# A minibinder against a pyridoxamine 5'-phosphate oxidase family protein

The starting design, an 82-residue minibinder, rested its first helix across strands of a *Micromonospora* pyridoxamine 5'-phosphate oxidase family protein. Two binder loops and the beginning of the third helix met the surrounding surface. Nothing was assayed: all structures and effects on binding were computed.

Target sequence: MVDREPVAEPSFASEGSTPTPWSRAHERLAEAGEFYLSTVRPDGRPHAVPLLGMWLDGAMYFCSSESAQKVRNLAANPQCVLTAAGPDLDLSIEGTASRVTDKETLERVADGYGTKHGWPVTVVDGGLDGDGIGPAPYVVYEVTPAKVIGMDKEAGFNVTRWRFA

Starting design: MKKIILSEKEVDSLIRRGRTFYAQMNDGYEDEPIFSFDVEEKMSKIKSIEKVKDGDKYKYIVETDLYKVELYLLLYMLLVLN

Predicted structure:
Amino acid sequence: MVDREPVAEPSFASEGSTPTPWSRAHERLAEAGEFYLSTVRPDGRPHAVPLLGMWLDGAMYFCSSESAQKVRNLAANPQCVLTAAGPDLDLSIEGTASRVTDKETLERVADGYGTKHGWPVTVVDGGLDGDGIGPAPYVVYEVTPAKVIGMDKEAGFNVTRWRFA
Amino acid sequence: MKKIILSEKEVDSLIRRGRTFYAQMNDGYEDEPIFSFDVEEKMSKIKSIEKVKDGDKYKYIVETDLYKVELYLLLYMLLVLN
Repeated sequence: MVDREPVAEPSFASEGSTPTPWSRAHERLAEAGEFYLSTVRPDGRPHAVPLLGMWLDGAMYFCSSESAQKVRNLAANPQCVLTAAGPDLDLSIEGTASRVTDKETLERVADGYGTKHGWPVTVVDGGLDGDGIGPAPYVVYEVTPAKVIGMDKEAGFNVTRWRFA
Repeated sequence: MKKIILSEKEVDSLIRRGRTFYAQMNDGYEDEPIFSFDVEEKMSKIKSIEKVKDGDKYKYIVETDLYKVELYLLLYMLLVLN
């Protein structure tokens, strides 16, 4: 995935103020490690679970047990939202999830889990494997953003939307 | 054997991080658990915990065979589930 510059759209509360710059949202995405993932069950009911993830090269990555509800949900409907609360900026990432199978990307995600989250994992056929944590493989998803929404807590009710082409 | 160094800030966040990892790994169909974690077995792998002064604050040095995420999960289970 290649890191992209999105188009900022007018904010809800922006009379006399300026939109939050993407560089600030991008920095917070790179810093964040904990997200809530929202998916849709096959019967249409919403599902949300927190997870340890990472922003790499313009996309969000996470792993999951292959038998998880989120895996079943994403197989039927790849539309999802990732949310992260922060001290100065809350972010909502709308996008589509795809399974990652290429070795190079799996290695980058594995390194991220080791360095960012303290979970040394290795690349195996179909995903990741980690000592002391349930049966492998853990499947990896790449969430390609379509839209990001930021609620800026320092700029007084400033809402900015960033749309990816 | 590994040394895991935790700042006061990291200790303050342990419950949240352990809860997050637990939920991520136990997201089963219709809330069925996937993940099994033997607390007594994991506790047996902690060799020592030392609180050490670090300027005006403290840090914690944990000697263990556990990975950091396992330690977070263990502490979450001990503080919340037991």

## The first helix and its surroundings

Round 1 introduced R17Q/V69M. The binder's Arg17 had formed a salt bridge with target Glu34, while its Val69 lay against target Trp119 and shared a backbone hydrogen bond with Gly118. Per the model, binding declined. No reliable pose emerged to explain why, and the starting sequence remained the working design.

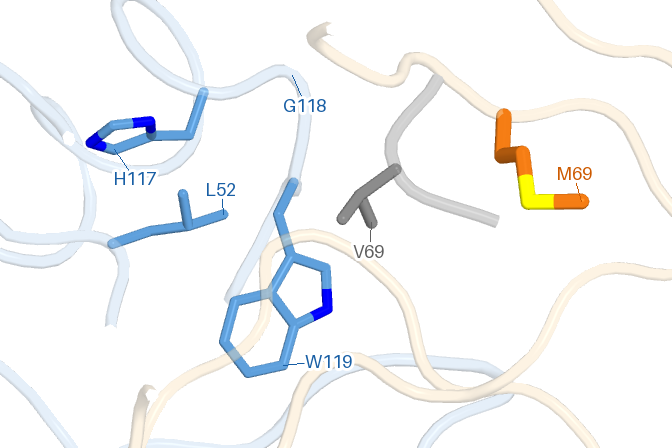
V69M overlaid on the earlier pose, with the old side chain gray, the new one orange and target Leu52, His117, Gly118 and Trp119 blue. Only one of the repeated predictions is pictured each time, with dashes for its possible hydrogen bonds; only those that persist from model to model count as bonds in the text.

Round 2, R17F/F21Y, replaced the same arginine and the phenylalanine that touched target Leu52, Trp119 and Ile133. Predicted binding got worse, and the placement was uncertain. The lost charge or a hydroxyl among nonpolar neighbors could have been responsible.

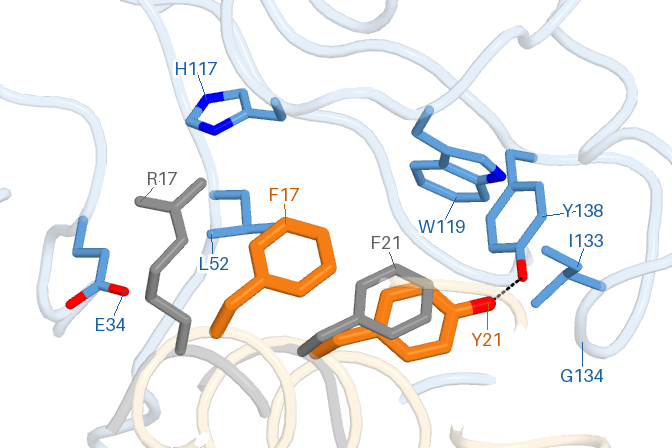
R17F/F21Y near target Glu34, Leu52, Trp119 and Ile133.

Round 3 combined R17W, again at the salt bridge, with F35A, at a loop contact to target Ile133. Given these substitutions, the binder was expected to bind less well. Without a dependable pose, neither could be singled out.

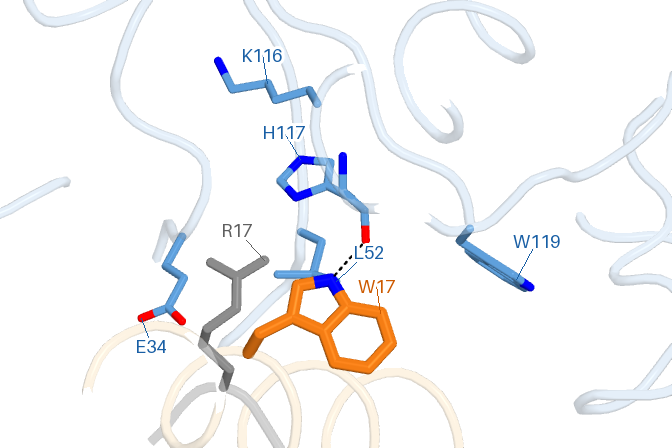
R17W beside target Glu34, Leu52 and His117.

Round 4 tested R16I/Q24E. The binder's Arg16 had also paired with target Glu34, and its Gln24 had hydrogen-bonded to the backbone of target Leu52 and Cys63. With both in place, modelled binding was weaker and the pose unresolved. Glutamate lacks glutamine's hydrogen-bond donor and is costly to bury, which may have contributed.

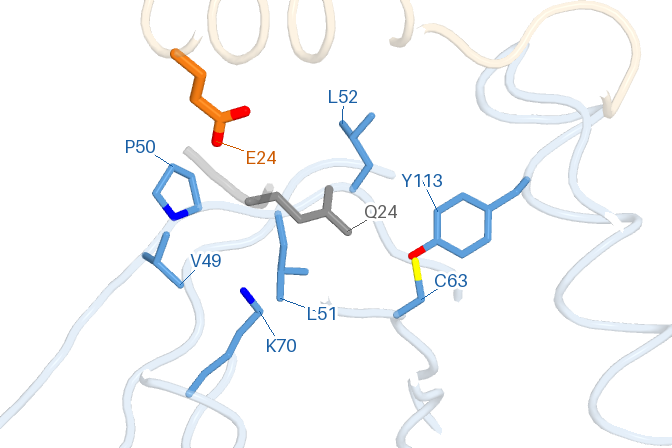
Q24E overlaid on the earlier pose, near target Leu51, Leu52, Cys63 and Lys70.

## The approach to the third helix

Round 5 brought R17Q/Y67N/V69M, repeating the first pair while also replacing a tyrosine that lay on target Pro120. This variant was a stronger predicted binder and became the working design. Asn67 kept the proline contact and hydrogen-bonded to the side chain and backbone of target Asp131. Met69 reached target Leu52, His117 and Trp119, while Gln17 only grazed the surface. Since Y67N alone separated this variant from round 1, its hydrogen bonds probably secured the pose.

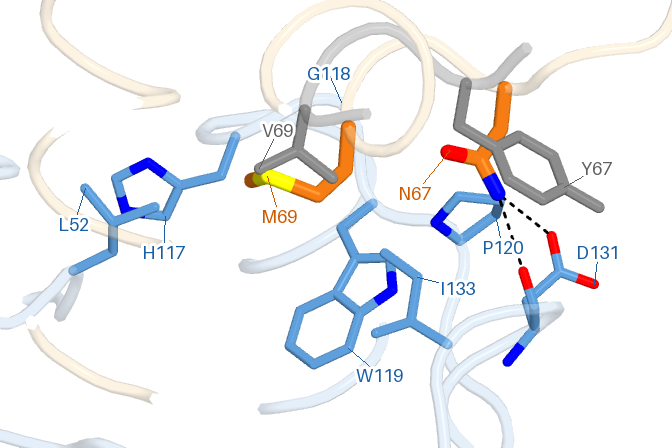
Y67N and V69M among target Leu52, Trp119, Pro120 and Asp131.

Round 6, R16G/E70D, altered the arginine paired with target Glu34 and a glutamate resting on target Ile133. Computed binding moved downward from the working design. Gly16 made no lasting contact, and Asp70 scarcely reached the isoleucine. Shorter reach, or glycine loosening the helix, may have accounted for the loss.

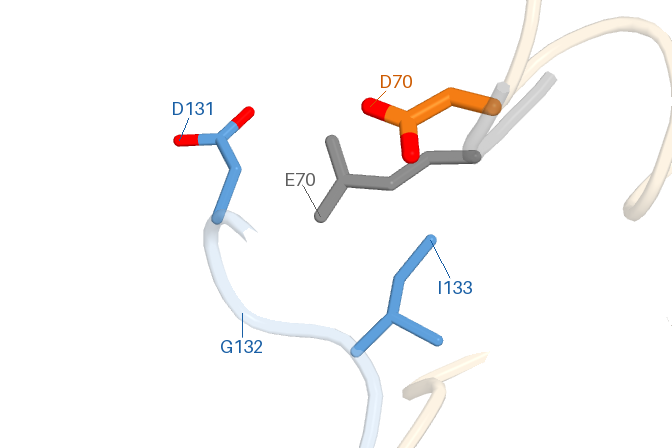
E70D beside target Asp131, Gly132 and Ile133.

Round 7 applied M25F/E70K to binder residues touching target Tyr138 and Ile133, respectively. Binding was predicted to suffer. Phe25 added contacts with target Trp119 and Ile133, and the new lysine formed a salt bridge with target Asp131. However, the binder's Ser36 and Lys42 lost backbone bonds to the target's Gly132–Gly134 loop, perhaps outweighing those gains.

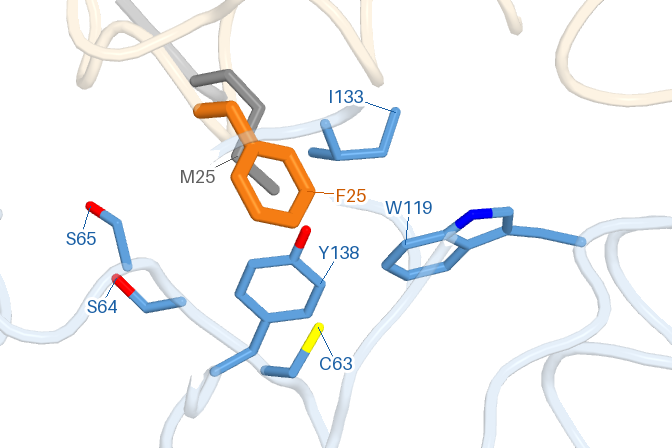
M25F among target Trp119, Ile133 and Tyr138.

## The loops and the nonpolar patch

Round 8 introduced R16A/F21L/Y29L, changing the partners of target Glu34, the Leu52/Trp119/Ile133 patch and Arg72, respectively. The resulting binder was expected to hold the target less tightly. Ala16 and Leu29 had no persistent contacts, and Leu21 retained only Trp119. The several losses could not be weighed separately.

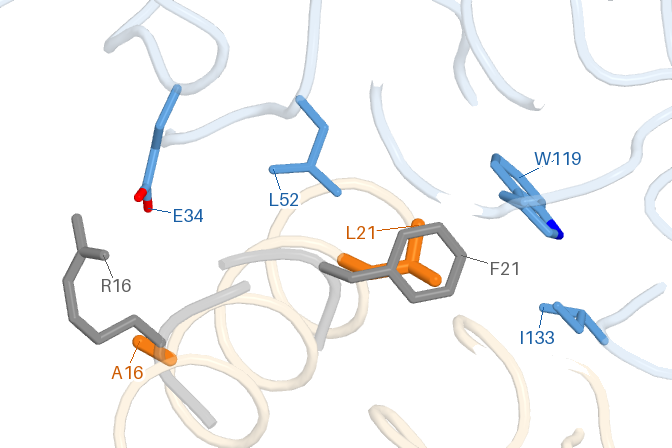
R16A/F21L near target Glu34, Leu52, Trp119 and Ile133.

Round 9 made one substitution, S36D, where the binder's backbone bonded to that of target Gly134. With it in place, predicted binding was stronger, and it joined the working design. Asp36 preserved the bond and also nestled against the glycine, suggesting a better-seated loop. No salt bridge appeared.

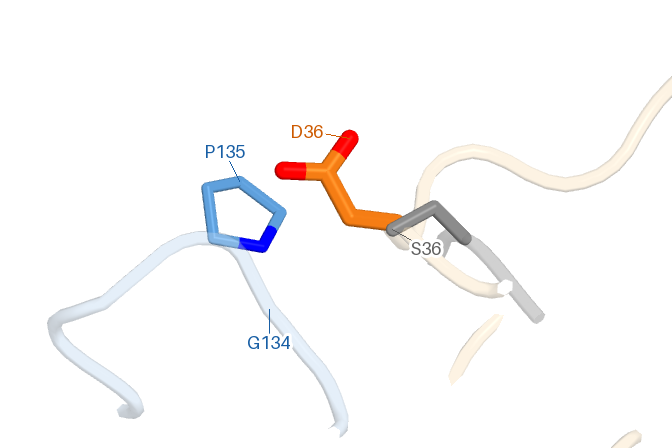
S36D beside target Gly134 and Pro135.

Round 10 paired F21L, on the nonpolar patch, with Y72A, which removed a ring that had only brushed target His117. The variant was a better binder in the model, and both were carried forward. Leu21 touched target Leu52 and Trp119, Ala72 made no stable contact, and the binder's Met69 now reached target Ile133. Removing bulk may have let the surfaces settle together.

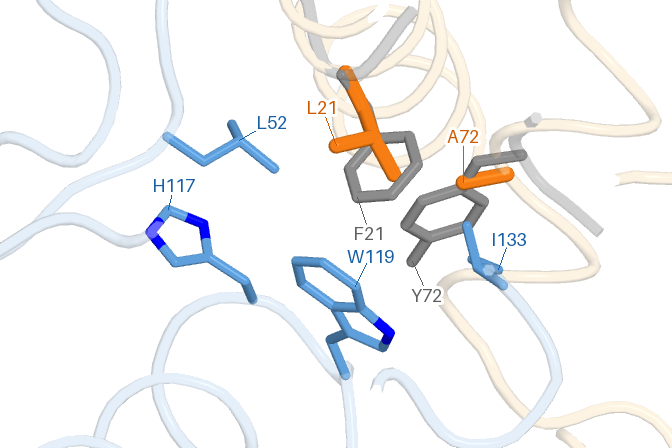
F21L/Y72A near target Leu52, His117, Trp119 and Ile133.

Round 11 tested R16N/I34T. The binder's Arg16 by then hardly met target Glu34, while its Ile34 lay against target Ser65, Ser67 and Ala68. Modelled binding moved neither up nor down appreciably, so the working design stood. Asn16 stayed marginal, and Thr34 gained a backbone bond to Ser65, possibly offsetting its reduced packing.

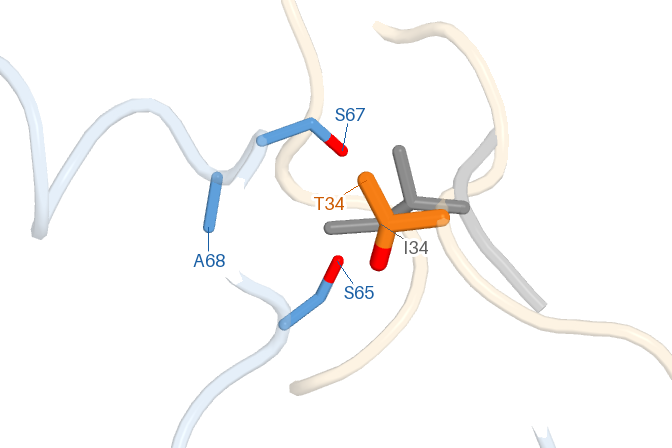
I34T beside target Ser65, Ser67 and Ala68.

## The helices at the interface

Round 12, L73P, replaced a third-helix leucine that leaned on target Ile133. Predicted binding became far worse. Pro73 lost that contact and, having no backbone amide hydrogen, probably disturbed the helix as well.

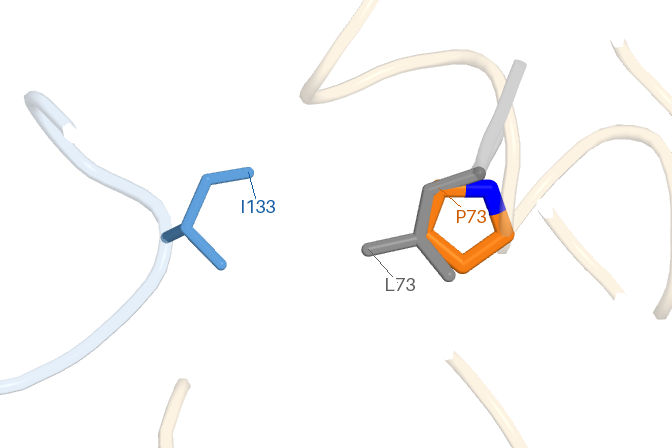
L73P near target Ile133.

Round 13 applied N67A/K68G to the asparagine bonded to target Asp131 and the lysine lying on target Gly118. The binder was then expected to bind much more weakly. Ala67 no longer engaged the target, and Gly68 made only glancing contact. This agreed with round 5 on the asparagine's value, although glycine may also have destabilized the helix.

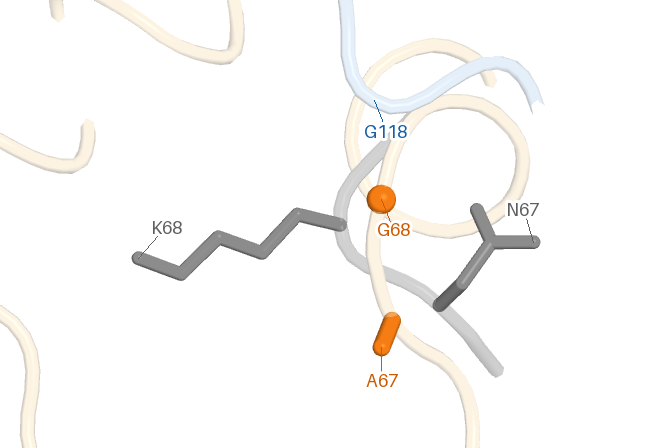
N67A/K68G near target Gly118, with the old binder overlaid on the new pose.

Round 14 introduced T20P/Y29R/L73Q. The binder's Thr20 had hydrogen-bonded to target Glu34 and covered Pro50 through Leu52. Its Tyr29 had touched target Ser67, Gln69 and Arg72, and its Leu73 target Ile133. With these substitutions, computed binding was far weaker, and no credible pose remained. A proline within the main binding helix was a plausible cause, though it was not tested alone.

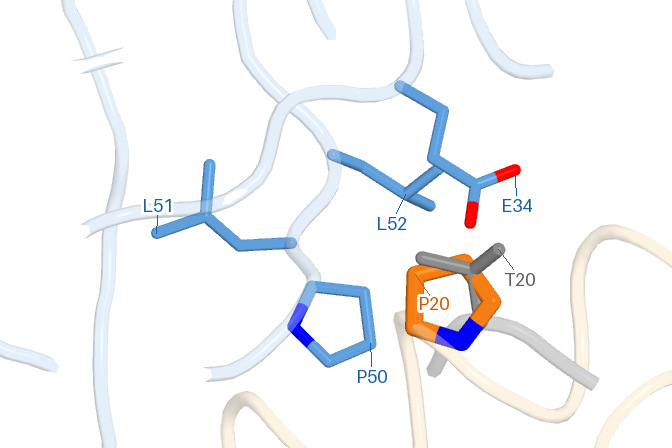
T20P beside target Glu34, Pro50, Leu51 and Leu52.

## The surface around target Trp119

Round 15, M69F, replaced the methionine spanning target Leu52, His117, Trp119 and Ile133. The variant was a much poorer predicted binder. Phe69 kept the backbone bond to target Gly118 but lost Leu52 and His117, and the binder's Asp36 lost its bond to target Gly134. A rigid ring apparently could not follow the surface as methionine did.

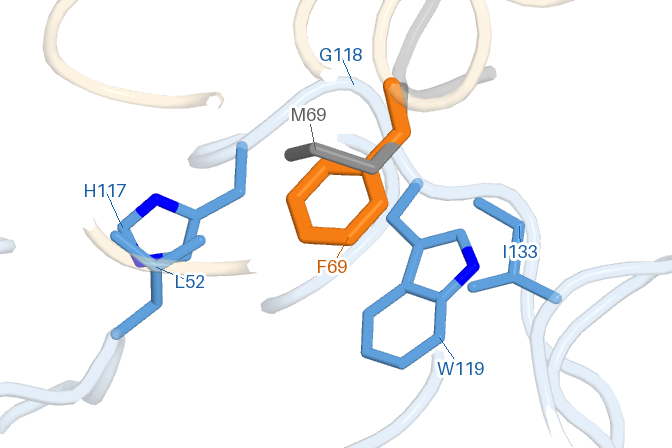
M69F among target Leu52, His117, Gly118, Trp119 and Ile133.

Round 16 tested L21Q/F37Y, at a leucine touching target Leu52 and Trp119 and a phenylalanine touching target Ile133. Per the model, binding held roughly level, and neither was retained. Gln21 kept both contacts, while Tyr37 lost its own and the binder's Gln24 lost two bonds to the target backbone. The contacts did not explain this tolerance.

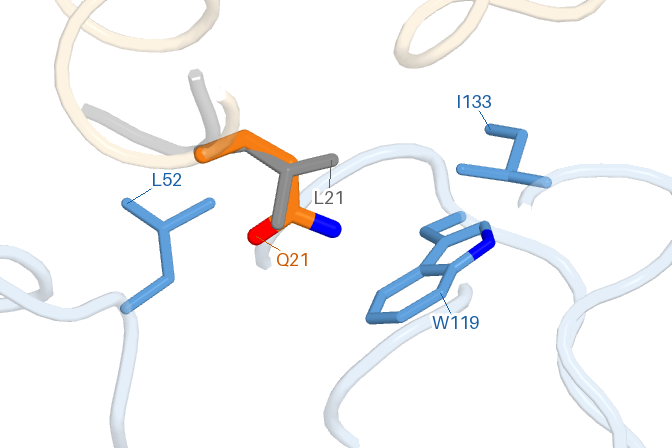
L21Q near target Leu52, Trp119 and Ile133.

Round 17 combined L21F, at that same leucine, with M77Y, at a methionine with no regular target contact. Predicted binding improved, and both entered the working design. Phe21 regained target Ile133, while Tyr77 stayed clear of the target. Fuller packing or an effect within the binder could have helped.

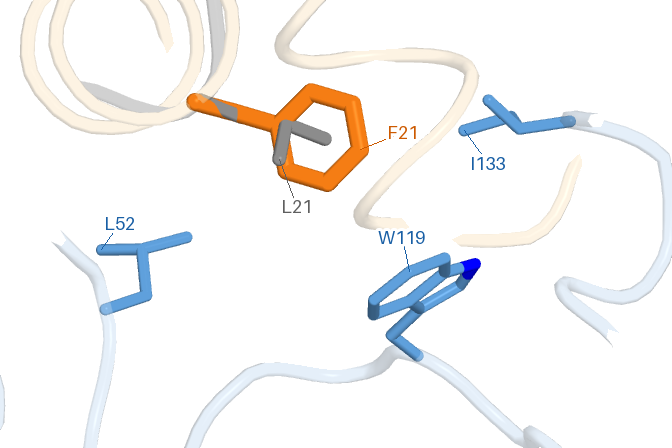
L21F against target Leu52, Trp119 and Ile133.

Round 18, F21A, removed the ring from target Leu52, Trp119 and Ile133. The binder was expected to bind about as well as before, and the working design stayed unchanged. Ala21 merely skimmed Leu52. The ring therefore seemed dispensable here, cautioning against crediting it with the preceding gain.

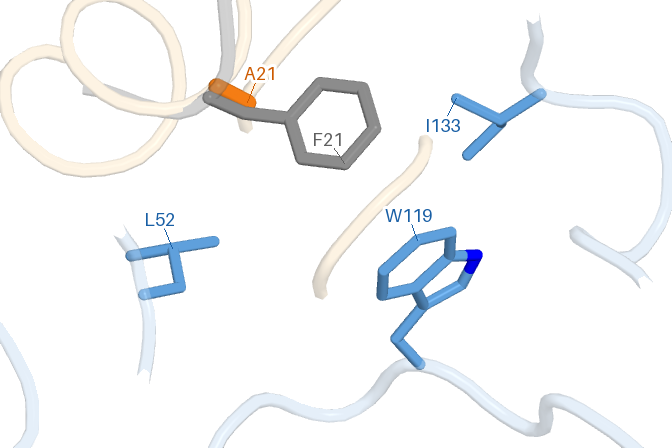
F21A near target Leu52, Trp119 and Ile133.

## What the target asked of a binder

The best design, from round 17, carried R17Q/S36D/Y67N/V69M/Y72A/M77Y. Its predicted binding was far better than the starting design's, and its interface was modelled with confidence.

Final design: MKKIILSEKEVDSLIRQGRTFYAQMNDGYEDEPIFDFDVEEKMSKIKSIEKVKDGDKYKYIVETDLNKMELALLLYYLLVLN

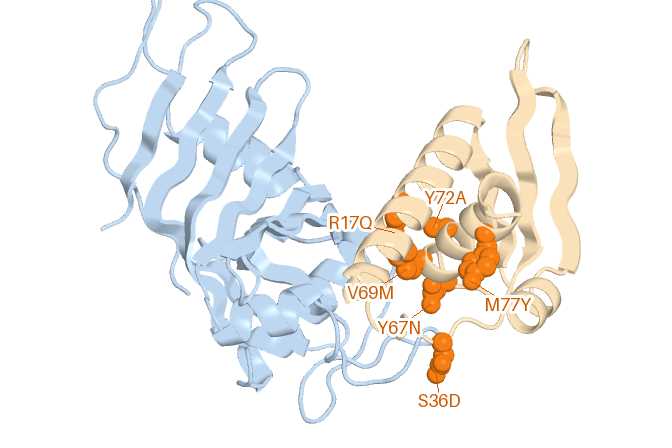
The final complex, with the target pale blue, the binder pale orange and side chains differing from the start shown as orange spheres.

The predictions favored an unbroken first helix, with the binder's Thr20 on the target's Pro50–Leu52 strand, its Gln24 bonded to the target backbone and its Asp27 paired with target Lys70. These positions were never varied alone. Clearer evidence supported asparagine at binder position 67 to hydrogen-bond with target Asp131, flexible methionine at 69 across target Leu52 and Trp119, aspartate at 36 against target Gly134, and leucine at 73 in the third helix. Binder position 21 accepted quite different side chains, and neither starting salt bridge to target Glu34 survived in the best design.

The predictions argued against proline in the contacting helices, phenylalanine at binder position 69, and stripping the side chains from 67 and 68 together. They also warned against adding contacts at the expense of backbone bonds to the target's Gly132–Gly134 loop.